The target is a molybdopterin-dependent oxidoreductase from Planctomycetota, possibly a single domain of it.

Target sequence: MDTLSITGEVFRACEFGLLDLKRMAGQVDDVSAIIPGREGGAIEFAALIQMAGVKPGATHAALASADGFRAAVPLVNVQKALVVYRLGNAPLPADKGGPFRFLIPNPAECHSGGADKCANIKGLSSIVLTRDPG

Starting minibinder: GPKLGPLKMTKKDALETAEVYRKKHPEFFKKGGDKLVDAFAEFLQKKFEELAKAGVEELPSDLIEQLFEEFKKQNQ

Folding the sequences together gives this model.
Amino acid sequence: MDTLSITGEVFRACEFGLLDLKRMAGQVDDVSAIIPGREGGAIEFAALIQMAGVKPGATHAALASADGFRAAVPLVNVQKALVVYRLGNAPLPADKGGPFRFLIPNPAECHSGGADKCANIKGLSSIVLTRDPG
Amino acid sequence: GPKLGPLKMTKKDALETAEVYRKKHPEFFKKGGDKLVDAFAEFLQKKFEELAKAGVEELPSDLIEQLFEEFKKQNQ
Repeated sequence: MDTLSITGEVFRACEFGLLDLKRMAGQVDDVSAIIPGREGGAIEFAALIQMAGVKPGATHAALASADGFRAAVPLVNVQKALVVYRLGNAPLPADKGGPFRFLIPNPAECHSGGADKCANIKGLSSIVLTRDPG
Repeated sequence: GPKLGPLKMTKKDALETAEVYRKKHPEFFKKGGDKLVDAFAEFLQKKFEELAKAGVEELPSDLIEQLFEEFKKQNQ
């Protein structure tokens, strides 16, 4: 069972599976309505970190994929970000970037010193709220 | 439901949060100084203990801001 975790500068750690995400507020049933060319159902990134309770001093989200990709992104730049986690009612398949895919609708907002790669992170597994720009 | 760790605001967390709010609202904290910062931190810890006992699953996105506004009313 694949899970997505939130830790770090939060008032409580969280771990989400598919069924947990489906029950939460902040659903986007059709990602293509927001990001043309993308597909699937998503949850707002803001709704995820709200569940954990972000500490006021946090400035960045350190995002990590299961394959080892990592990026730290300013929180101000990810307010409209989405986490795609399903295709219809099914888990997001690996060949579609599953189980969790992090997307920023406007890639220019992804200013983590690393180009646009943080705007589209496949296989996201960990979100760590930090004060470290990376 | 998601697996949720314990909801906790340590004394360190509370003081750090209160210092962030001192920086954001210097006019409010100027007169009371360190004592007012300590009072806000204690207020926050008590509120978080209440939330933890209630077992709340969802938190308002502006929880700390709401608590600060409540604190301001009690101290002005």

Every structure and binding outcome here is a computed prediction, not a measurement.

The first round introduces Gly5Ala + Leu59Ser into the binder, and the target is predicted to find it a tighter partner. Both swaps lie in loops. Ala5 keeps the backbone hydrogen bond to target Ala13 and adds packing against it. Ser59 rests on target Gln50, whereas leucine meets target Arg12 and makes a backbone hydrogen bond to Gln50. Nearby, binder Glu58 gains a backbone hydrogen bond to that arginine. Either swap could be responsible, and both enter the baseline, the best design so far.

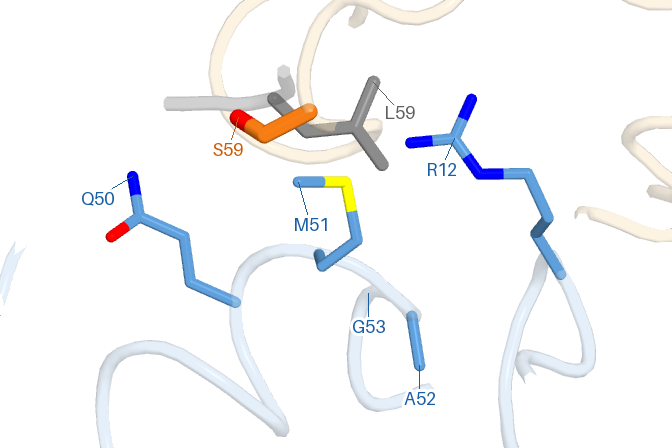
Leu59Ser beside target Arg12 and Gln50, with the old side chain gray, the new one orange and target residues blue. Throughout, dashed lines are the polar contacts of just the one model drawn; the description keeps to bonds found in a majority of the models.

The Ser59Lys + Ser61Asp variant shows improved predicted binding. Lys59 only grazes target Arg12 and Gln50, giving up serine's packing, and position 61, in helix 4, has no lasting contact before or after. The contacts do not explain the gain. Both swaps join the baseline.

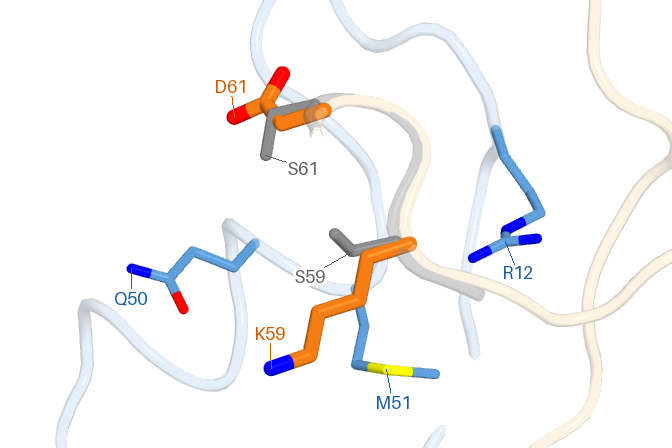
Ser59Lys + Ser61Asp near target Arg12, Gln50 and Met51.

The expected consequence of Gly1Gln + Lys3Tyr is preserved binding. At the binder's N-terminus, Gln1 adds a backbone hydrogen bond to target Asp20. Tyr3 loses lysine's salt bridge to target Glu15 but retains the packing and backbone pairing, which suggests that the charge is dispensable. Neither swap is kept.

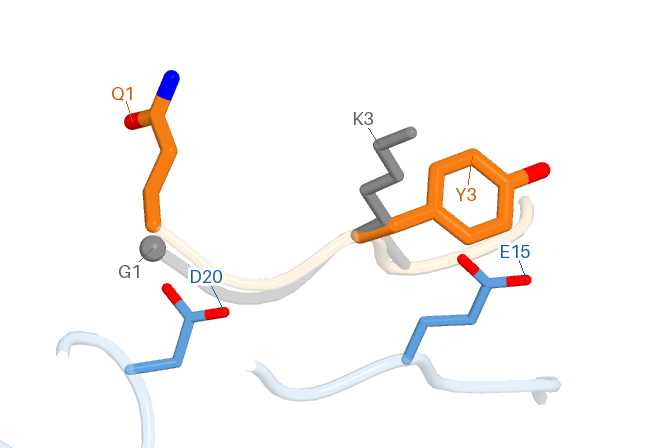
Gly1Gln + Lys3Tyr with target Glu15 and Asp20.

With Met9Gly + Lys59Leu, the binder is predicted to hold the target far less tightly. Loop residue Met9 lies against target Phe11, and glycine has no side chain to cover that ring. Leu59 recovers its original contacts with target Arg12 and Gln50. Lost hydrophobic packing is a plausible cause, although the round also undoes the earlier changes at position 59. The baseline stands.

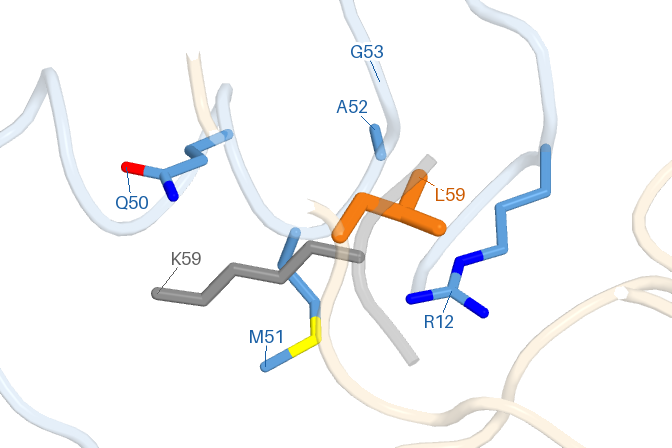
Lys59Leu beside target Arg12 and Gln50 through Gly53.

In the computation, Lys3Leu + Lys8Asp appears neutral. Leu3 still lies against target Glu15, without the salt bridge, and Asp8 keeps the backbone hydrogen bond to target Phe11 despite the reversed charge. Both loop positions seem to work mainly through the main chain, which many side chains can support. The swaps are set aside.

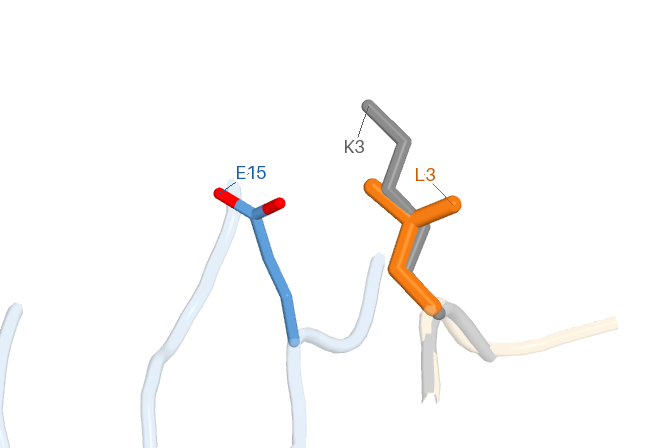
Lys3Leu next to target Glu15.

Asp13Tyr + Glu57Asn gives what is predicted to be a much poorer binder than the baseline. In helix 1, Asp13 forms a salt bridge with target Lys55. Tyrosine still touches that lysine and adds a hydrogen bond to target Glu9, but supplies no negative charge. Loop residue 57 also loses its backbone hydrogen bond to target Arg12. Either loss could matter, and the pair is dropped.

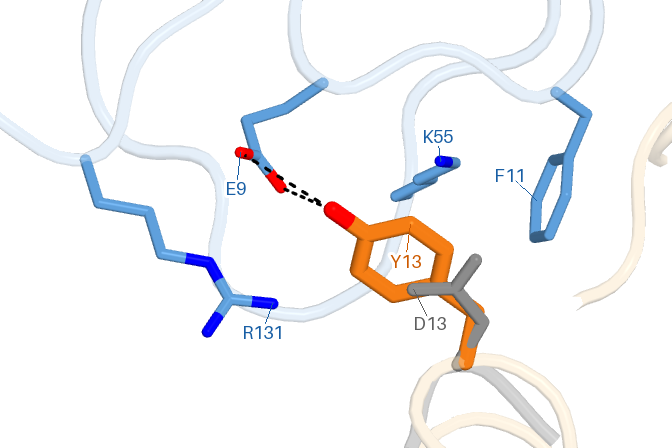
Asp13Tyr among target Glu9, Phe11, Lys55 and Arg131.

If Ala5Trp + Val20Ile is built into the binder, the target is expected to find it much the same partner. Tryptophan extends the packing from target Ala13 across Cys14 and Glu15, while binder Lys3 loses its salt bridge. In helix 1, Ile20 meets target Pro56 as valine does. The broader contact brings no evident net benefit, so the baseline is retained.

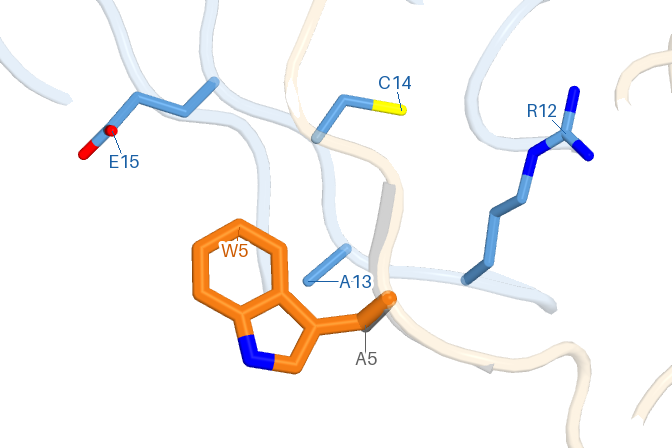
Ala5Trp along target Arg12, Ala13, Cys14 and Glu15.

The Pro2Phe + Lys3His variant shows essentially unchanged modelled binding. Like proline, Phe2 rests on target Phe16 and Asp20, and it adds a backbone hydrogen bond to the latter. His3 keeps only the backbone pairing with target Glu15, while binder Glu57 gains a salt bridge to target Arg23. The N-terminal loop again seems permissive, and neither swap is adopted.

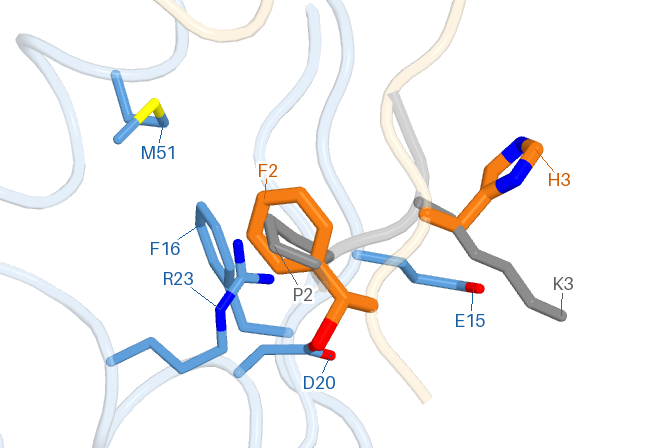
Pro2Phe + Lys3His near target Glu15, Phe16, Asp20 and Arg23.

The predicted consequence of Glu16Arg + Phe48Tyr is greatly weakened binding. Binder Glu16, in helix 1, touches target Pro56 and forms a salt bridge with target Arg131. Arginine replaces that attraction with two positive charges side by side. In helix 3, Tyr48 keeps the contact with target Phe11. Repulsion is the likelier explanation, though the swaps are not tested singly, and both are discarded.

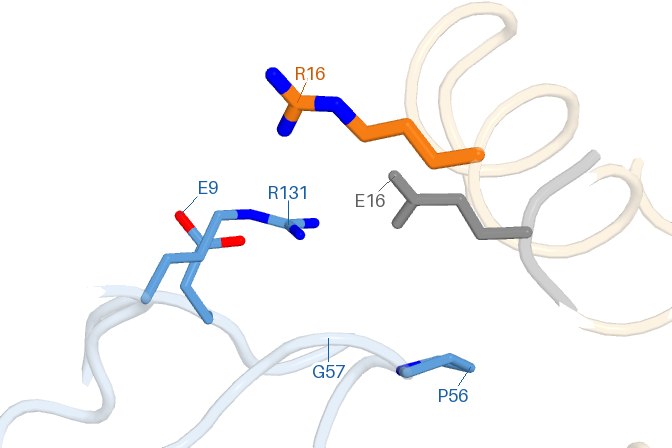
Glu16Arg with target Glu9, Pro56 and Arg131.

With Gly1Tyr + Pro60Val, the modelled binder holds the target less tightly. Tyr1 reaches target Asp20 and Arg23. In helix 4, Val60 retains proline's contacts with target Phe11, Arg12, Ala52 and Gly53 and adds a backbone hydrogen bond to target Gln50, but binder Glu57 loses its bond to target Arg12. Proline's rigid ring may set a local geometry that matters more than the added contacts, although Tyr1 could share the blame. The baseline stays.

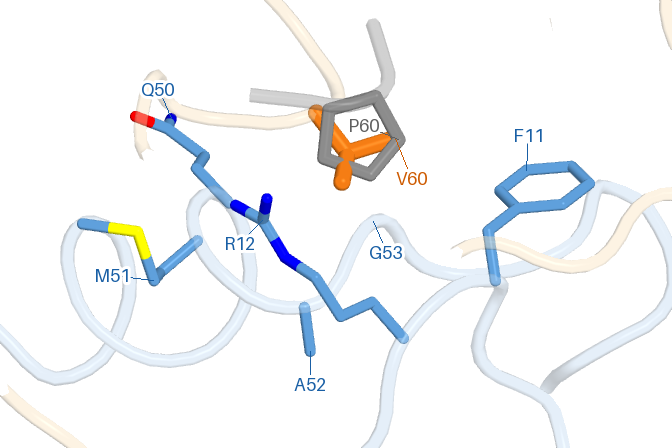
Pro60Val amid target Phe11, Arg12 and Gln50 through Gly53.

By prediction, Pro2Thr + Phe48Ile is roughly neutral. Thr2 stays against target Phe16 and Asp20 and adds hydrogen bonding to the aspartate, while binder Lys3 loses its salt bridge. Ile48 no longer makes lasting contact with target Phe11. The ring at binder position 48 may therefore be dispensable, or the gain at position 2 may offset its loss. Neither swap carries forward.

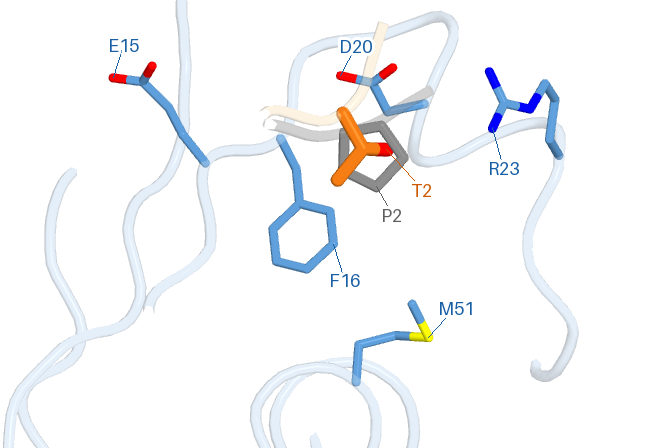
Pro2Thr near target Glu15, Phe16, Asp20 and Arg23.

Lys12Leu + Glu57Asp yields a binder expected to be on par with the baseline. Leu12, in helix 1, removes a positive charge near target Arg131 and makes no stable contact. Asp57 loses the backbone hydrogen bond to target Arg12, as Asn57 does. That this loss is tolerated points toward Asp13Tyr as the costly half of the earlier pair. The baseline is unchanged.

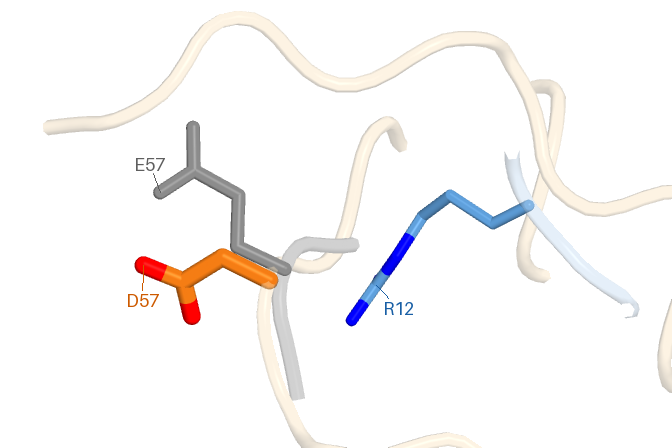
Glu57Asp beside target Arg12.

If Asp13Phe + Glu16Asn is engineered into the binder, the target is predicted to find it a far looser partner. Phe13 still lies against target Lys55 and Asn16 against target Pro56, but neither is charged, so the salt bridges to target Lys55 and Arg131 disappear. Binder Phe48 also loses touch with target Phe11. Packing alone seems a poor substitute for opposite charge on this basic patch, and the swaps are rejected.

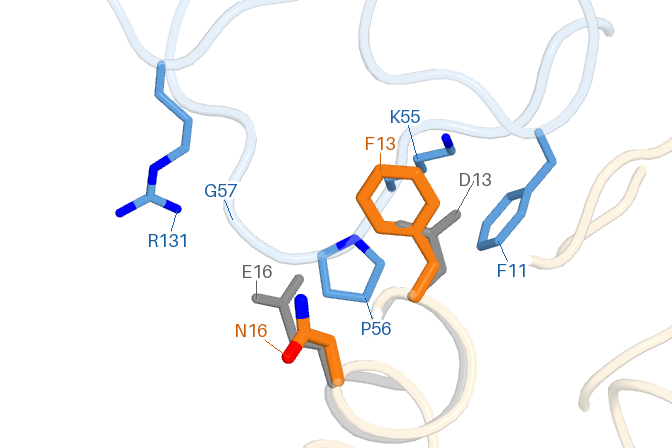
Asp13Phe + Glu16Asn with target Lys55, Pro56 and Arg131.

The Lys3Asp + Asp13Lys variant shows sharply reduced computed binding. The model cannot place it reliably on the target, so its contacts are unknown. In the baseline arrangement, Asp3 would face the acidic target Glu15 and Lys13 the basic target Lys55, turning each salt bridge into a likely repulsion. Earlier rounds suggest that position 13 is the more sensitive, although none puts an acid at position 3. The baseline holds.

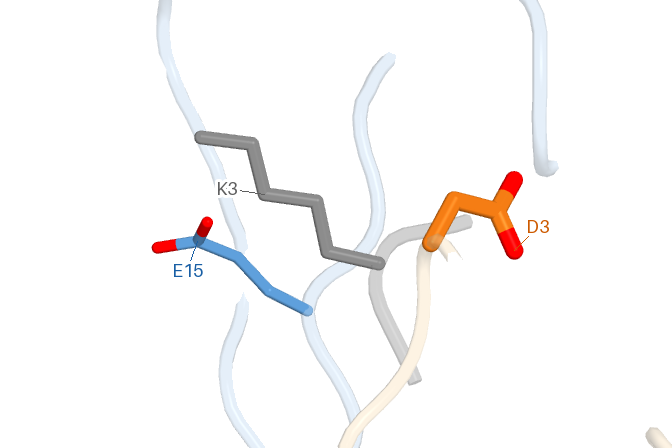
Lys3Asp beside target Glu15, with the variant laid onto the baseline's pose.

The modelled consequence of Lys12Asp + Thr17Ala is little change in binding. Asp12 removes the like charge near target Arg131 but forms no salt bridge in its place. Further along helix 1, Thr17 only brushes target Phe11 and Pro56, and alanine still brushes the proline. Both binder positions appear peripheral, and the swaps are left behind.

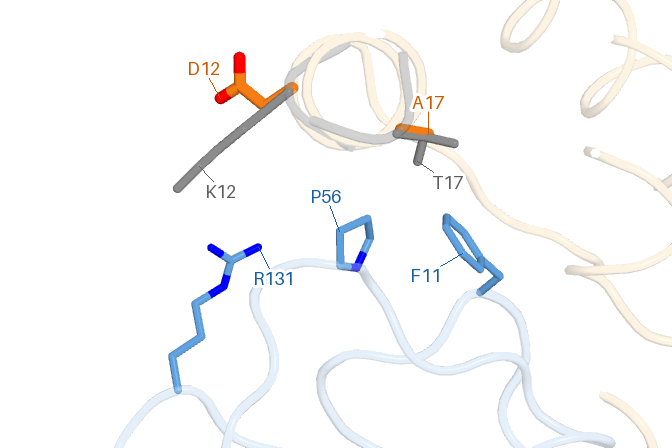
Lys12Asp + Thr17Ala near target Phe11, Pro56 and Arg131.

With Leu7Val + Glu16Asp, the binder is expected to hold the target about as tightly. In the N-terminal loop, Val7 rests on target Arg12 as leucine does. Asp16 is one methylene shorter than glutamate, yet keeps both the contact with target Pro56 and the salt bridge to target Arg131. Set beside the arginine and asparagine variants, this suggests that charge matters more than length at position 16. Neither swap is taken up.

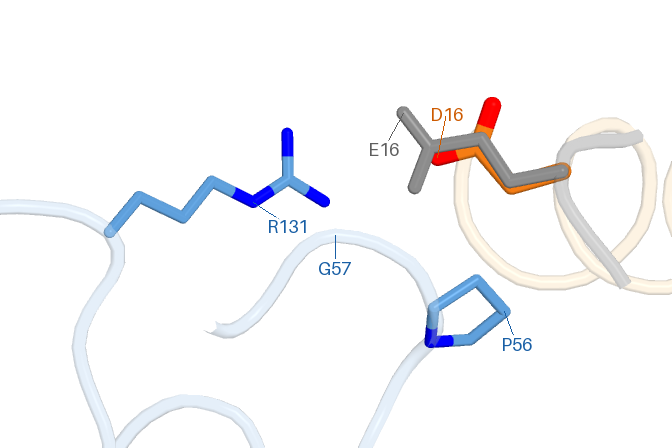
Glu16Asp with target Pro56, Gly57 and Arg131.

In the model, Phe48Tyr + Pro60Leu appears to compromise binding. Tyr48 still meets target Phe11. Leu60 keeps proline's contacts with target Arg12 and Gly53 and gains a backbone hydrogen bond to target Gln50, but loses target Phe11 and Ala52. Binder Glu57 again gives up its bond to target Arg12. The resemblance to the valine variant implicates the loss of proline, though Phe48Tyr has also appeared only in poorer variants. Both swaps are dropped.

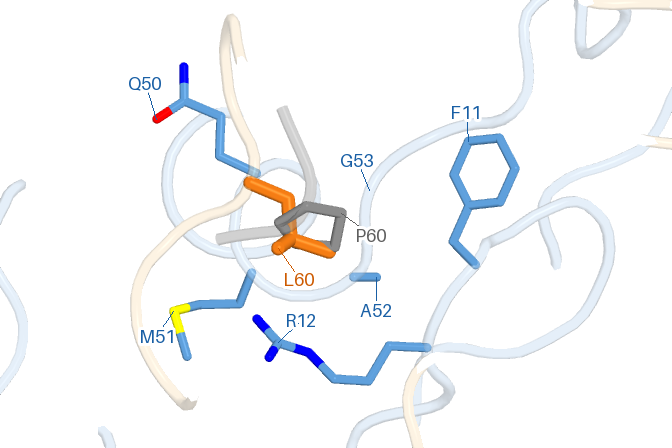
Pro60Leu amid target Phe11, Arg12 and Gln50 through Gly53.

Met9Gln + Lys12Ile makes a binder predicted to be far poorer than the baseline. No dependable model of the complex emerges, so only the old contacts offer clues. Binder position 12, near target Arg131, has accepted leucine and aspartate, which casts suspicion on Met9Gln. Glutamine is close to methionine in size, but its polar amide is probably a poor match for the ring of target Phe11. The swaps are not kept.

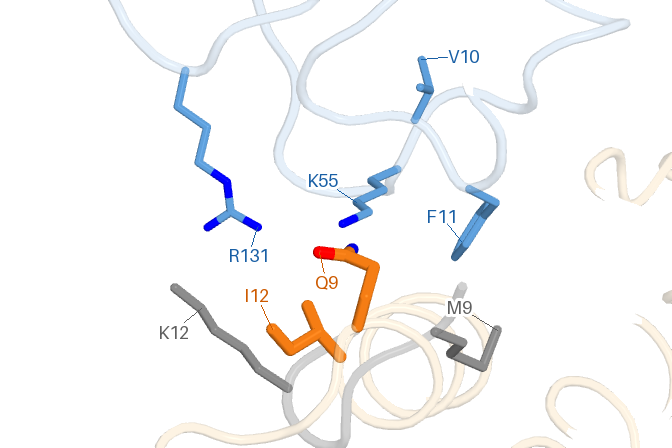
Met9Gln + Lys12Ile near target Phe11, Lys55 and Arg131, with the variant laid onto the baseline's pose.

The best design overall is the baseline set in the second round, which differs from the start by Gly5Ala + Leu59Lys + Ser61Asp. It is predicted to bind far better than the starting design, and its interface is modelled with confidence.

Final minibinder: GPKLAPLKMTKKDALETAEVYRKKHPEFFKKGGDKLVDAFAEFLQKKFEELAKAGVEEKPDDLIEQLFEEFKKQNQ

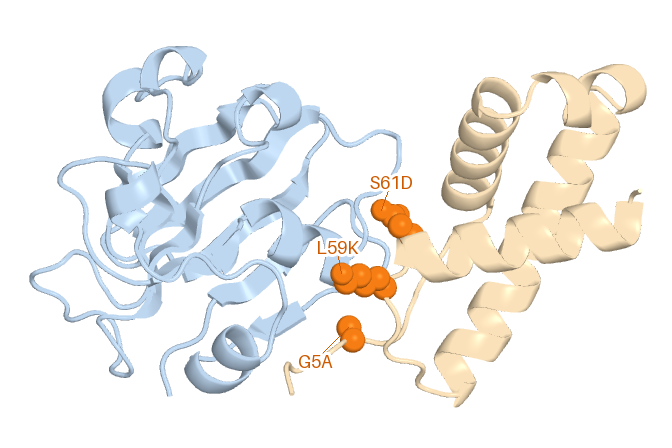
The whole final complex, with the target pale blue, the binder pale orange and the side chains that differ from the start as orange spheres.

The predictions favor a binder that presents acidic side chains to the target's basic patch: aspartate at binder position 13 for target Lys55, and glutamate or aspartate at position 16 for target Arg131. They also favor nonpolar cover for target Phe11, with methionine at binder position 9 and proline at 60, alongside Phe48 and the untested Ile64. Alanine at 5, lysine at 59 and aspartate at 61 accompany the gains, but because every round pairs two swaps, each single assignment remains an inference.

The binder's N-terminal loop pairs its backbone with target Phe11, Ala13 and Glu15 and accepts varied side chains at positions 2, 3, 5 and 8, though extra bulk there brings no predicted gain. Binder positions 12 and 17 also seem forgiving. The changes to avoid are removing or reversing the charge at 13 or 16, putting glycine or a polar residue at 9, and replacing the proline at 60.